The surface this nanobody covers on its target, a GCN5 family acetyltransferase from Cyanophyceae, is made up of several helices, neighboring strands and the loops between them, with a mix of hydrophobic and charged side chains. All structures and binding effects described here come from computation, and none has been measured.

Target sequence: MQLRQANIDDIDFILSQERRDEYATFITLWSRDEHNKNITNPDKRYFIIENESGQPSGYVILSGLQSLNRSIELTRIVVTKPGSGYGKRVLPILIKMIFDEYKAHRLWLDVFEHNQRARYVYQTCGFKEEGVLREAVKQGDNYSSLVIMSILESEYYTANT

Starting nanobody: QVQLQESGGGLVQAGGSLRLSCTYSGQISDIGVFGWFRQAPGKERETVATIWVGNGGTQYADAVKGRFTISRDNAKDTVYLEMNSLKPEDTAVYYCASLTDGRLLGGTANWGQGTQVTVSS

Folding the sequences together gives this model.
Amino acid sequence: MQLRQANIDDIDFILSQERRDEYATFITLWSRDEHNKNITNPDKRYFIIENESGQPSGYVILSGLQSLNRSIELTRIVVTKPGSGYGKRVLPILIKMIFDEYKAHRLWLDVFEHNQRARYVYQTCGFKEEGVLREAVKQGDNYSSLVIMSILESEYYTANT
Amino acid sequence: QVQLQESGGGLVQAGGSLRLSCTYSGQISDIGVFGWFRQAPGKERETVATIWVGNGGTQYADAVKGRFTISRDNAKDTVYLEMNSLKPEDTAVYYCASLTDGRLLGGTANWGQGTQVTVSS
Repeated sequence: MQLRQANIDDIDFILSQERRDEYATFITLWSRDEHNKNITNPDKRYFIIENESGQPSGYVILSGLQSLNRSIELTRIVVTKPGSGYGKRVLPILIKMIFDEYKAHRLWLDVFEHNQRARYVYQTCGFKEEGVLREAVKQGDNYSSLVIMSILESEYYTANT
Repeated sequence: QVQLQESGGGLVQAGGSLRLSCTYSGQISDIGVFGWFRQAPGKERETVATIWVGNGGTQYADAVKGRFTISRDNAKDTVYLEMNSLKPEDTAVYYCASLTDGRLLGGTANWGQGTQVTVSS
């Protein structure tokens, strides 16, 4: 598995993944124009997840690359194949790149409070829960809370020494 | 794996009502939705209504707002679509589906076989 930096030619693949029934209900859809703007934004970075055969198997969006606080958000991670384990396998690769190559102080994300499986996977990768955004997201006519999770630079390098 | 079976379709006059049922079995994901979808001849399948498993929130297509109601009875493992004030434009095969958020772990979509709804003028 590897992460390849995406370019404009990858937008069709990204759009096709986002518009699948199992994804479109759960993510805020960006238009093609919004993706074109975001992929050229120096504060953001798009990656394609590739399997061992070099085939596209998902994508990643990072935000905050220009943060003076050296705080990078994992904005979006999407895998193509259900039950594949690709998300679990790519996270260590992504974390290493963010600290070793992008020199982050902090890597953070949000996740639905009720999403116990994802919270567990993130915890096994070294993320720690730091707070709750109460009722931050409308899902239909109801509201759900988000848990904020993060890894700090010192935690990453202590675990890898 | 979630298995789904629809029932309650049929022929009804315009202005009439139907209740569709979707009985489900298997392991249900808290990060997912149940949905009703429809497909008319020669058209693409479209979302009609969804209900979130985790918080029970509902969402409707504009064309059915105020006329259709999605609900879930956890004790009977059944999702309902109550359809009122039916129009000929509502004629379609209706599908029940269980969808999971595919972001980190890979998403799934499990579909029923479909039930025909025909609304005559």

Numbering runs sequentially along each chain and follows no antibody scheme. Every change is made in the binder, and each round is compared with the incumbent, the best design so far.

Round 1 tries Gly102→Arg in CDR3, where the glycine backbone hydrogen bonds to target Tyr23. The change is computed to be unfavorable. The variant has no reliable docked position, so it is only an inference that a long side chain lacks room here.

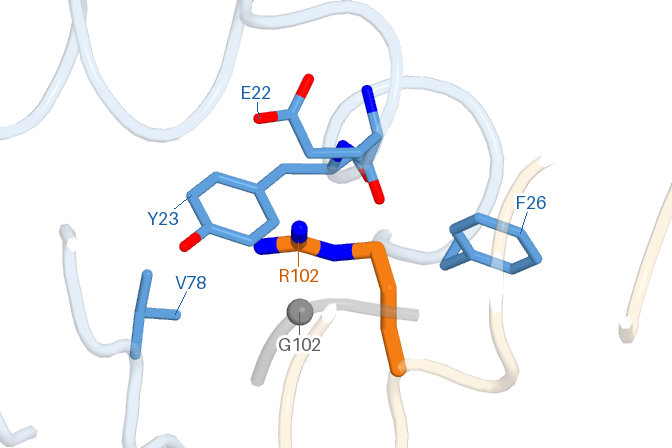
Gly102→Arg overlaid on the incumbent's pose, with the old residue in gray, the new in orange and target Glu22, Tyr23, Phe26 and Val78 in blue. Only one of the repeated predictions is pictured each time, with dashes for its possible hydrogen bonds; the text counts only contacts that most of the models share.

Round 2 combines Asp30→Thr and Gly32→Pro in CDR1 with Leu99→Met in CDR3. Asp30 and Gly32 only graze target His114 and Phe26, respectively, while Leu99 rests against target Asp21. This set is computed to be strongly unfavorable, leaving the binding mode uncertain. Proline may restrict a loop that needs glycine's flexibility, but no single change can be blamed.

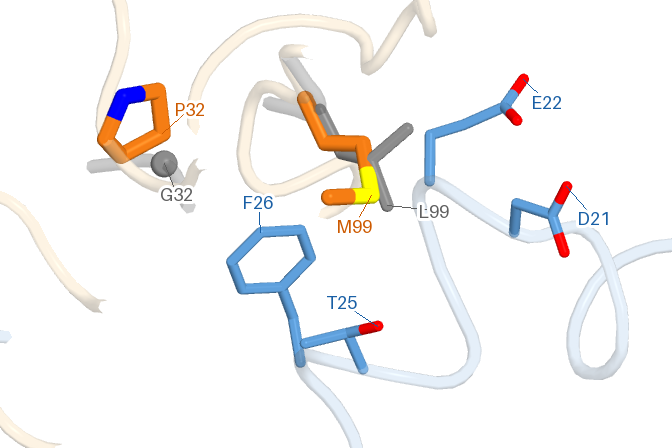
Leu99→Met and Gly32→Pro overlaid on the incumbent's pose, near target Asp21, Glu22, Thr25 and Phe26.

In round 3, Gly32→Arg comes with Asp101→Asn. Both old residues face target Phe26, the glycine loosely and the aspartate in direct contact. Together the changes are computed to be very unfavorable. No convincing complex emerges, and either the added bulk or the more positive charge could be responsible.

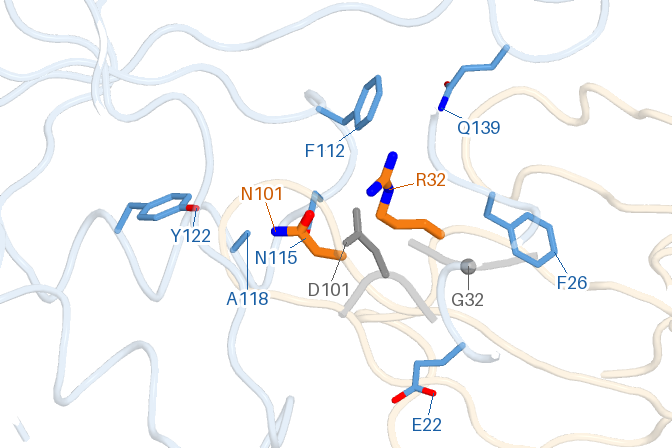
Asp101→Asn and Gly32→Arg, with target residues including Phe26, Phe112 and Asn115.

Round 4 pairs Asn55→Phe in CDR2 with Thr108→Ser in CDR3. Asn55 hydrogen bonds to target Gln139, Ser144 and, through its backbone, Asn142, while Thr108 leans on target Pro82. The computed effect is unfavorable by a wide margin. The binder cannot be placed reliably, so lost hydrogen bonds and the loss of threonine's methyl group are only candidate explanations.

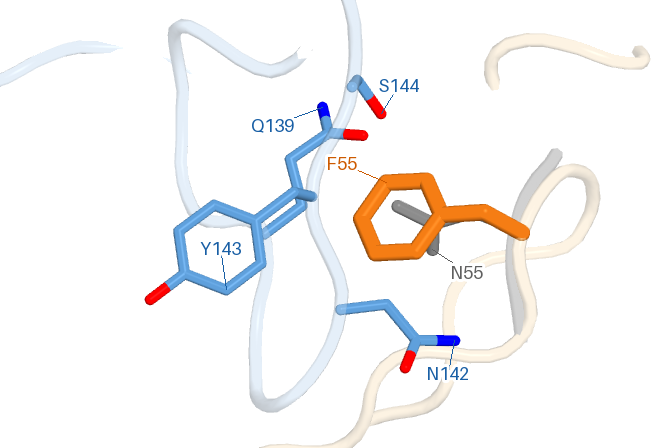
Asn55→Phe overlaid on the incumbent's pose, beside target Gln139, Asn142, Tyr143 and Ser144.

Round 5 makes Trp52→Phe in CDR2 and Leu105→Phe in CDR3. Trp52 lies against target Thr25 and Gln139, and Leu105 against target Arg117. The pair is computed to be favorable and is carried forward.

The binder shifts, with Phe52 now contacting target Gln139 and Gly140. Phe105 settles among target Ile77, Val79, Gly87, Lys88, Leu91 and Val121 and makes a backbone hydrogen bond to Val79. A ring filling this largely hydrophobic pocket plausibly offsets the lost salt bridge between binder Arg45 and target Asp21, although Phe52 may contribute too.

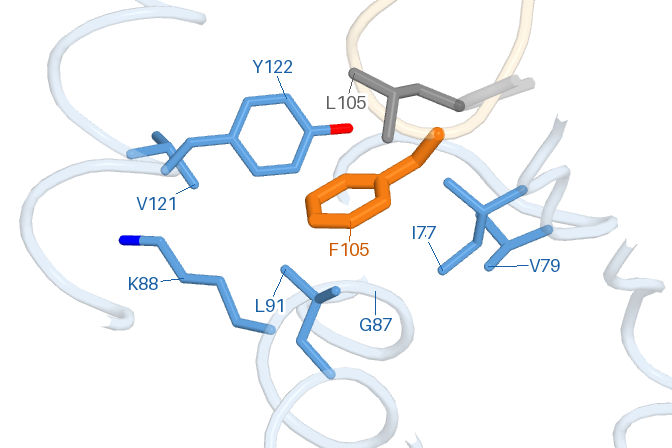
Leu105→Phe with the old binder overlaid on the new pose, among target residues including Ile77, Val79, Leu91 and Val121.

Round 6 brings Asp30→Tyr, Leu99→Phe and Thr100→Val. In the new incumbent, Asp30 contacts target Arg117, Leu99 contacts target Tyr23, Ala24 and Phe26, and Thr100 brushes that same Phe26. The trio is computed to be unfavorable.

The pose moves again. Tyr30 hydrogen bonds to target Arg117, Phe99 meets target Asp21 and Phe26, and Val100 reaches target Pro82. Meanwhile, binder Arg103 loses a backbone hydrogen bond to target Tyr122, and Asp101 leaves target Phe26. The new contacts may come at the expense of CDR3's overall fit.

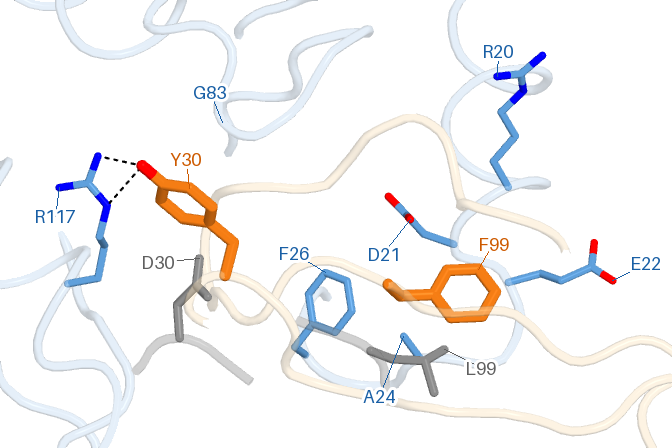
Leu99→Phe and Asp30→Tyr, with target residues including Asp21, Phe26, Gly83 and Arg117.

Round 7 tests Val33→Ala alone, at a CDR1 position touching target Phe26. It is computed to be favorable, so Ala33 joins the incumbent. The alanine makes no consistent target contact in this model, so contacts do not explain the gain. A smaller side chain may let nearby residues settle more comfortably.

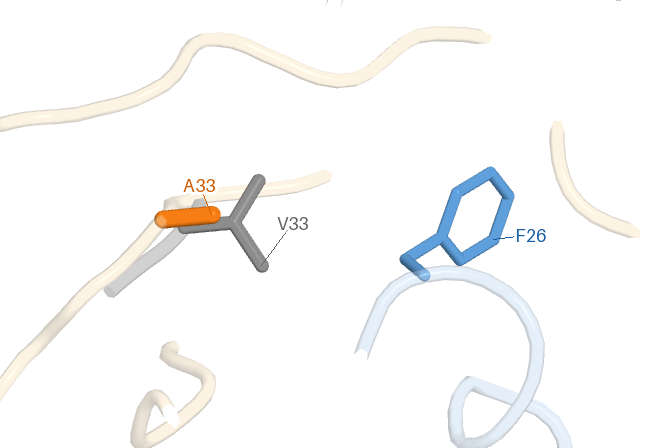
Val33→Ala beside target Phe26.

Round 8 couples Phe52→Arg with Thr108→Ser. Phe52 sits on target Gln139 and Gly140, whereas Thr108 now only skims target Asp21 and Pro82. This combination is computed to be strongly unfavorable and yields no dependable pose. Trading a packed ring for a flexible charge is a plausible cause, but Thr108→Ser also appears in round 4 and cannot be cleared.

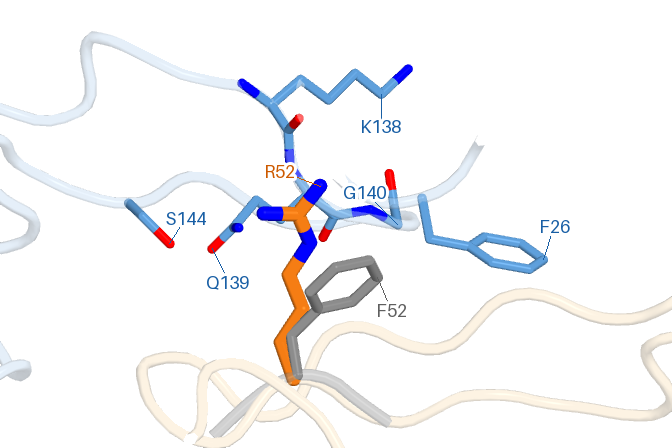
Phe52→Arg overlaid on the incumbent's pose, near target residues including Phe26, Gln139 and Gly140.

Round 9 introduces Ser29→Arg and Phe105→Leu. Ser29, in CDR1, shares a backbone hydrogen bond with target Gln116, and Phe105 occupies the pocket around target Ile77. The result is computed to be unfavorable.

Arg29 finds no stable partner. Leu105 still reaches target Ile77, Gly87 and Leu91 and adds Tyr122, but gives up Val79, Lys88 and Val121. Poorer pocket filling and the lost CDR1 bond could both matter.

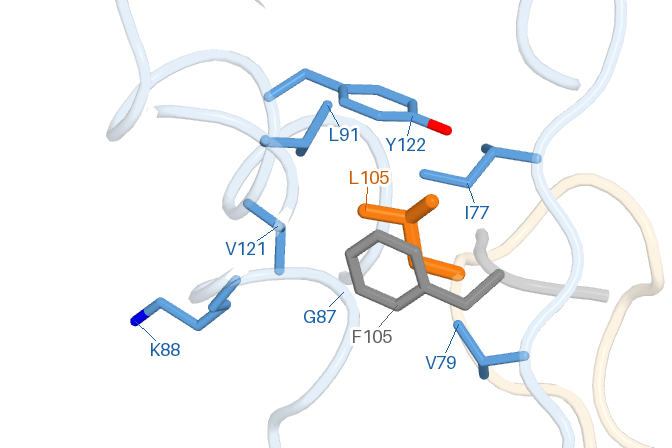
Phe105→Leu among target residues including Ile77, Val79, Leu91 and Tyr122.

Round 10 changes only Gly57→Asn, in CDR2, where glycine lightly touches target Gln139, Asp141 and Asn142. The change is computed to be highly unfavorable, and the complex is no longer well defined. This position probably needs either glycine's small size or its backbone freedom.

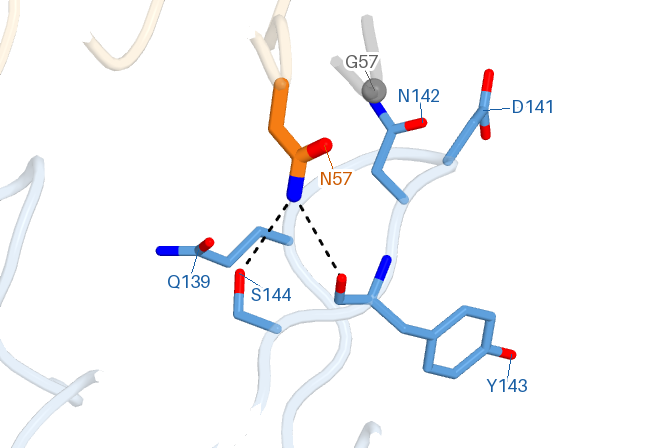
Gly57→Asn near target residues including Gln139, Asp141 and Asn142.

Round 11 combines Gly54→Pro, Asn55→Phe and Leu104→Phe. Gly54 just reaches target His114, and Asn55 hydrogen bonds to target Gln139, Asn142, Tyr143 and Ser144. Leu104 lies along a target helix at Arg117, Ala118, Val121 and Tyr122. Computed to be favorable as a group, all three enter the incumbent.

Pro54 now rests on target His114, Phe104 keeps the leucine's four partners, and Phe55 retains only a backbone hydrogen bond to target Asn142. The salt bridge from binder Arg45 to target Asp21 returns. Proline may steady CDR2 and the larger ring may cover the helix better, but neither effect is isolated. Phe55 also appears in round 4, and its acceptance here suggests that the asparagine's hydrogen bonds are dispensable in this setting.

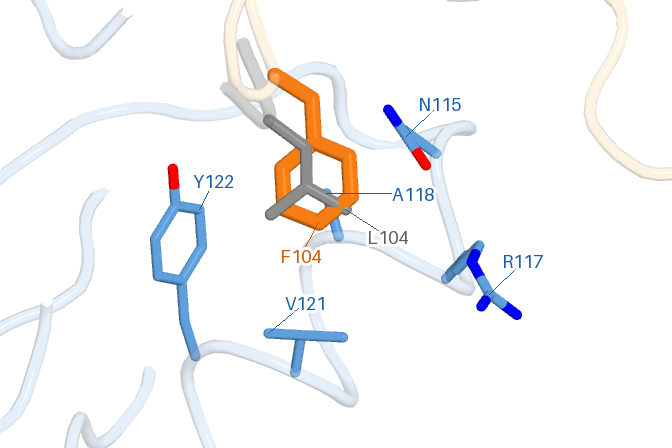
Leu104→Phe against target Asn115, Arg117, Ala118, Val121 and Tyr122.

Round 12 tries Thr100→Ser with Phe105→Leu. Thr100 has only glancing contact with target Glu22 and Phe26, while Phe105 presses on target Ile77, Gly87 and Leu91. The pair is computed to be unfavorable. Ser100 stays just as peripheral, and Leu105 keeps the backbone bond to target Val79 but loses Leu91. Together with round 9, this suggests that leucine underfills the pocket.

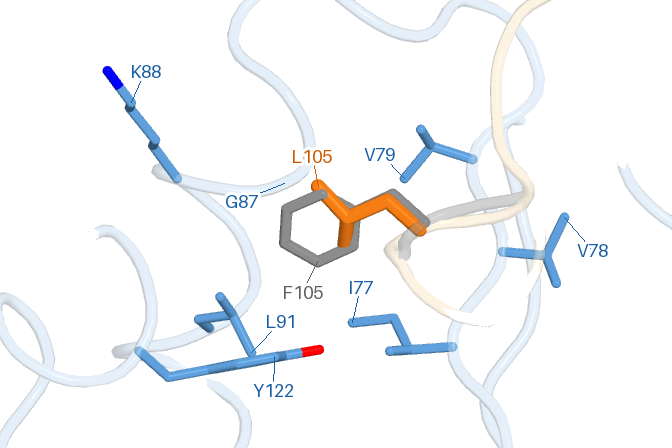
Phe105→Leu with target residues including Ile77, Val79, Gly87 and Leu91.

Round 13 makes the single change Phe105→His, replacing the ring that contacts target Ile77, Gly87 and Leu91. It is computed to be strongly unfavorable, with no trustworthy pose to inspect. Histidine is aromatic but smaller and more polar, so the pocket likely needs hydrophobic bulk as well as a flat shape.

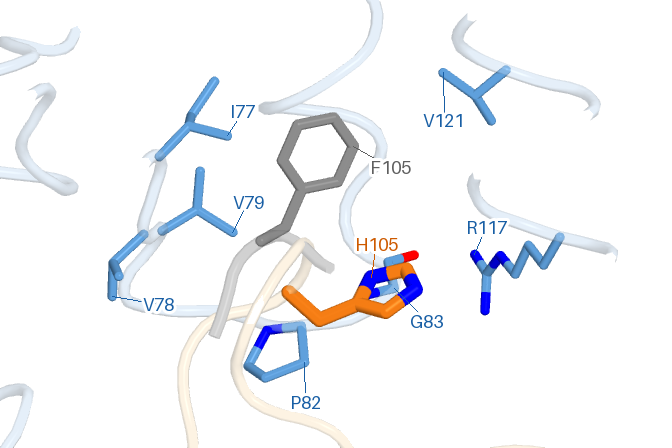
Phe105→His with target residues including Ile77, Val79, Pro82 and Val121.

In round 14, Phe55→His accompanies Gly102→Lys. Phe55 bonds through its backbone to target Asn142, and Gly102 grazes target Glu22, Tyr23, Phe26 and Ile27. The computed outcome is very unfavorable.

His55 hydrogen bonds to target Ser144, and Lys102 to the backbone of target Glu18 and Arg20. However, the binder moves, and its framework residues Phe37 and Arg45 both lose target Asp21. As suspected in round 1, a long side chain at binder position 102 may not fit the existing pose, though His55 could share the blame.

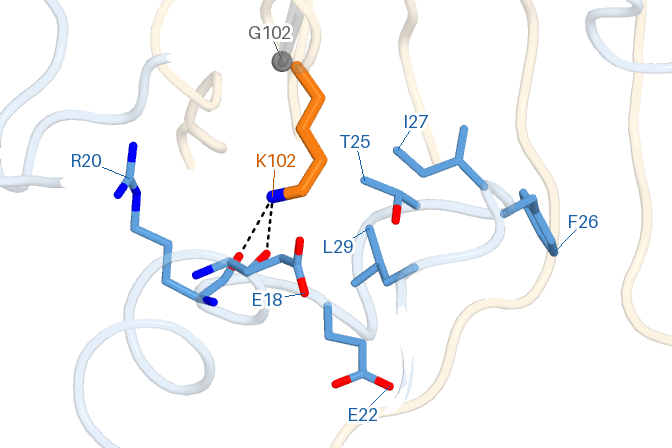
Gly102→Lys with target residues including Glu18, Arg20, Glu22 and Phe26.

Round 15 pairs Ala33→Met with Gly57→Asp. In this incumbent Ala33 does contact target Phe26, while Gly57 still skirts target Gln139, Asp141 and Asn142. These changes are computed to be unfavorable by a large margin, and no clear binding mode results. Crowding at either position would agree with rounds 7 and 10.

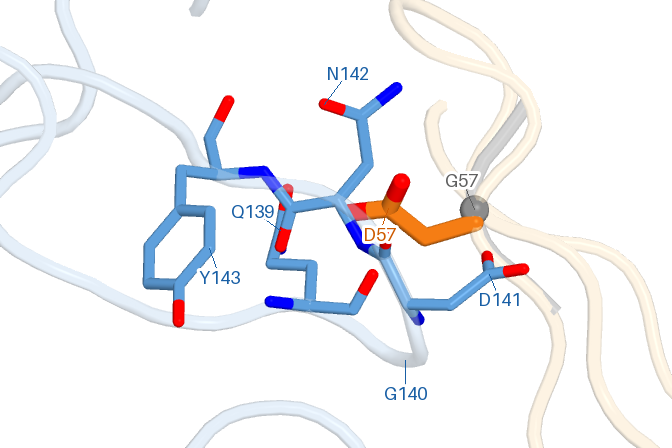
Gly57→Asp overlaid on the incumbent's pose, beside target Gln139 through Tyr143.

The best design overall is the one from round 11, predicted to bind far better than the start. It carries Val33→Ala, Trp52→Phe, Gly54→Pro, Asn55→Phe, Leu104→Phe and Leu105→Phe.

Final nanobody: QVQLQESGGGLVQAGGSLRLSCTYSGQISDIGAFGWFRQAPGKERETVATIFVPFGGTQYADAVKGRFTISRDNAKDTVYLEMNSLKPEDTAVYYCASLTDGRFFGGTANWGQGTQVTVSS

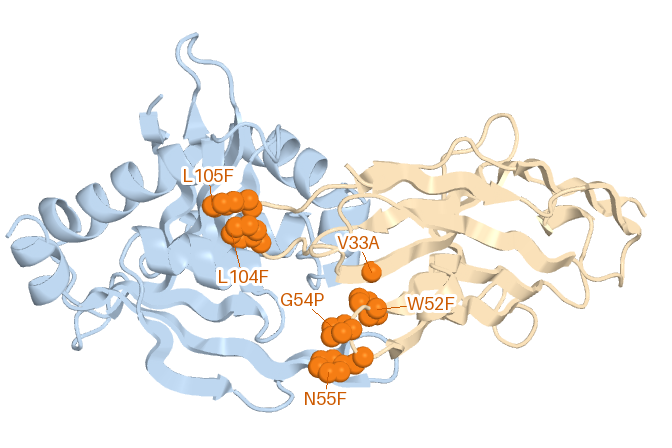
The whole final complex, with the target pale blue, the binder pale orange and the changed side chains as orange spheres.

For this target, the predictions favor a CDR3 with two large hydrophobic side chains: Phe105 in the pocket formed by target Ile77, Gly87 and Leu91, and Phe104 on the helix bearing target Val121 and Tyr122. Phe105 has the stronger support. Around them, the modelled interface matches charges, with salt bridges from binder Asp30, Arg45 and Arg103 to target Arg117, Asp21 and Asp110, respectively. In CDR2, Phe52 and Pro54 supply packing, though neither is tested alone, and Thr58 makes backbone hydrogen bonds to target Asp141.

The predictions also favor keeping the binder small at Ala33, Gly57 and Gly102. They argue against leucine or histidine at 105, long cationic residues at 102 and, less certainly, arginine at 52 or replacing Gly32 or Thr108. Extra hydrogen bonds alone are a poor guide, since the variants in rounds 6 and 14 form new ones and are still predicted to bind less well.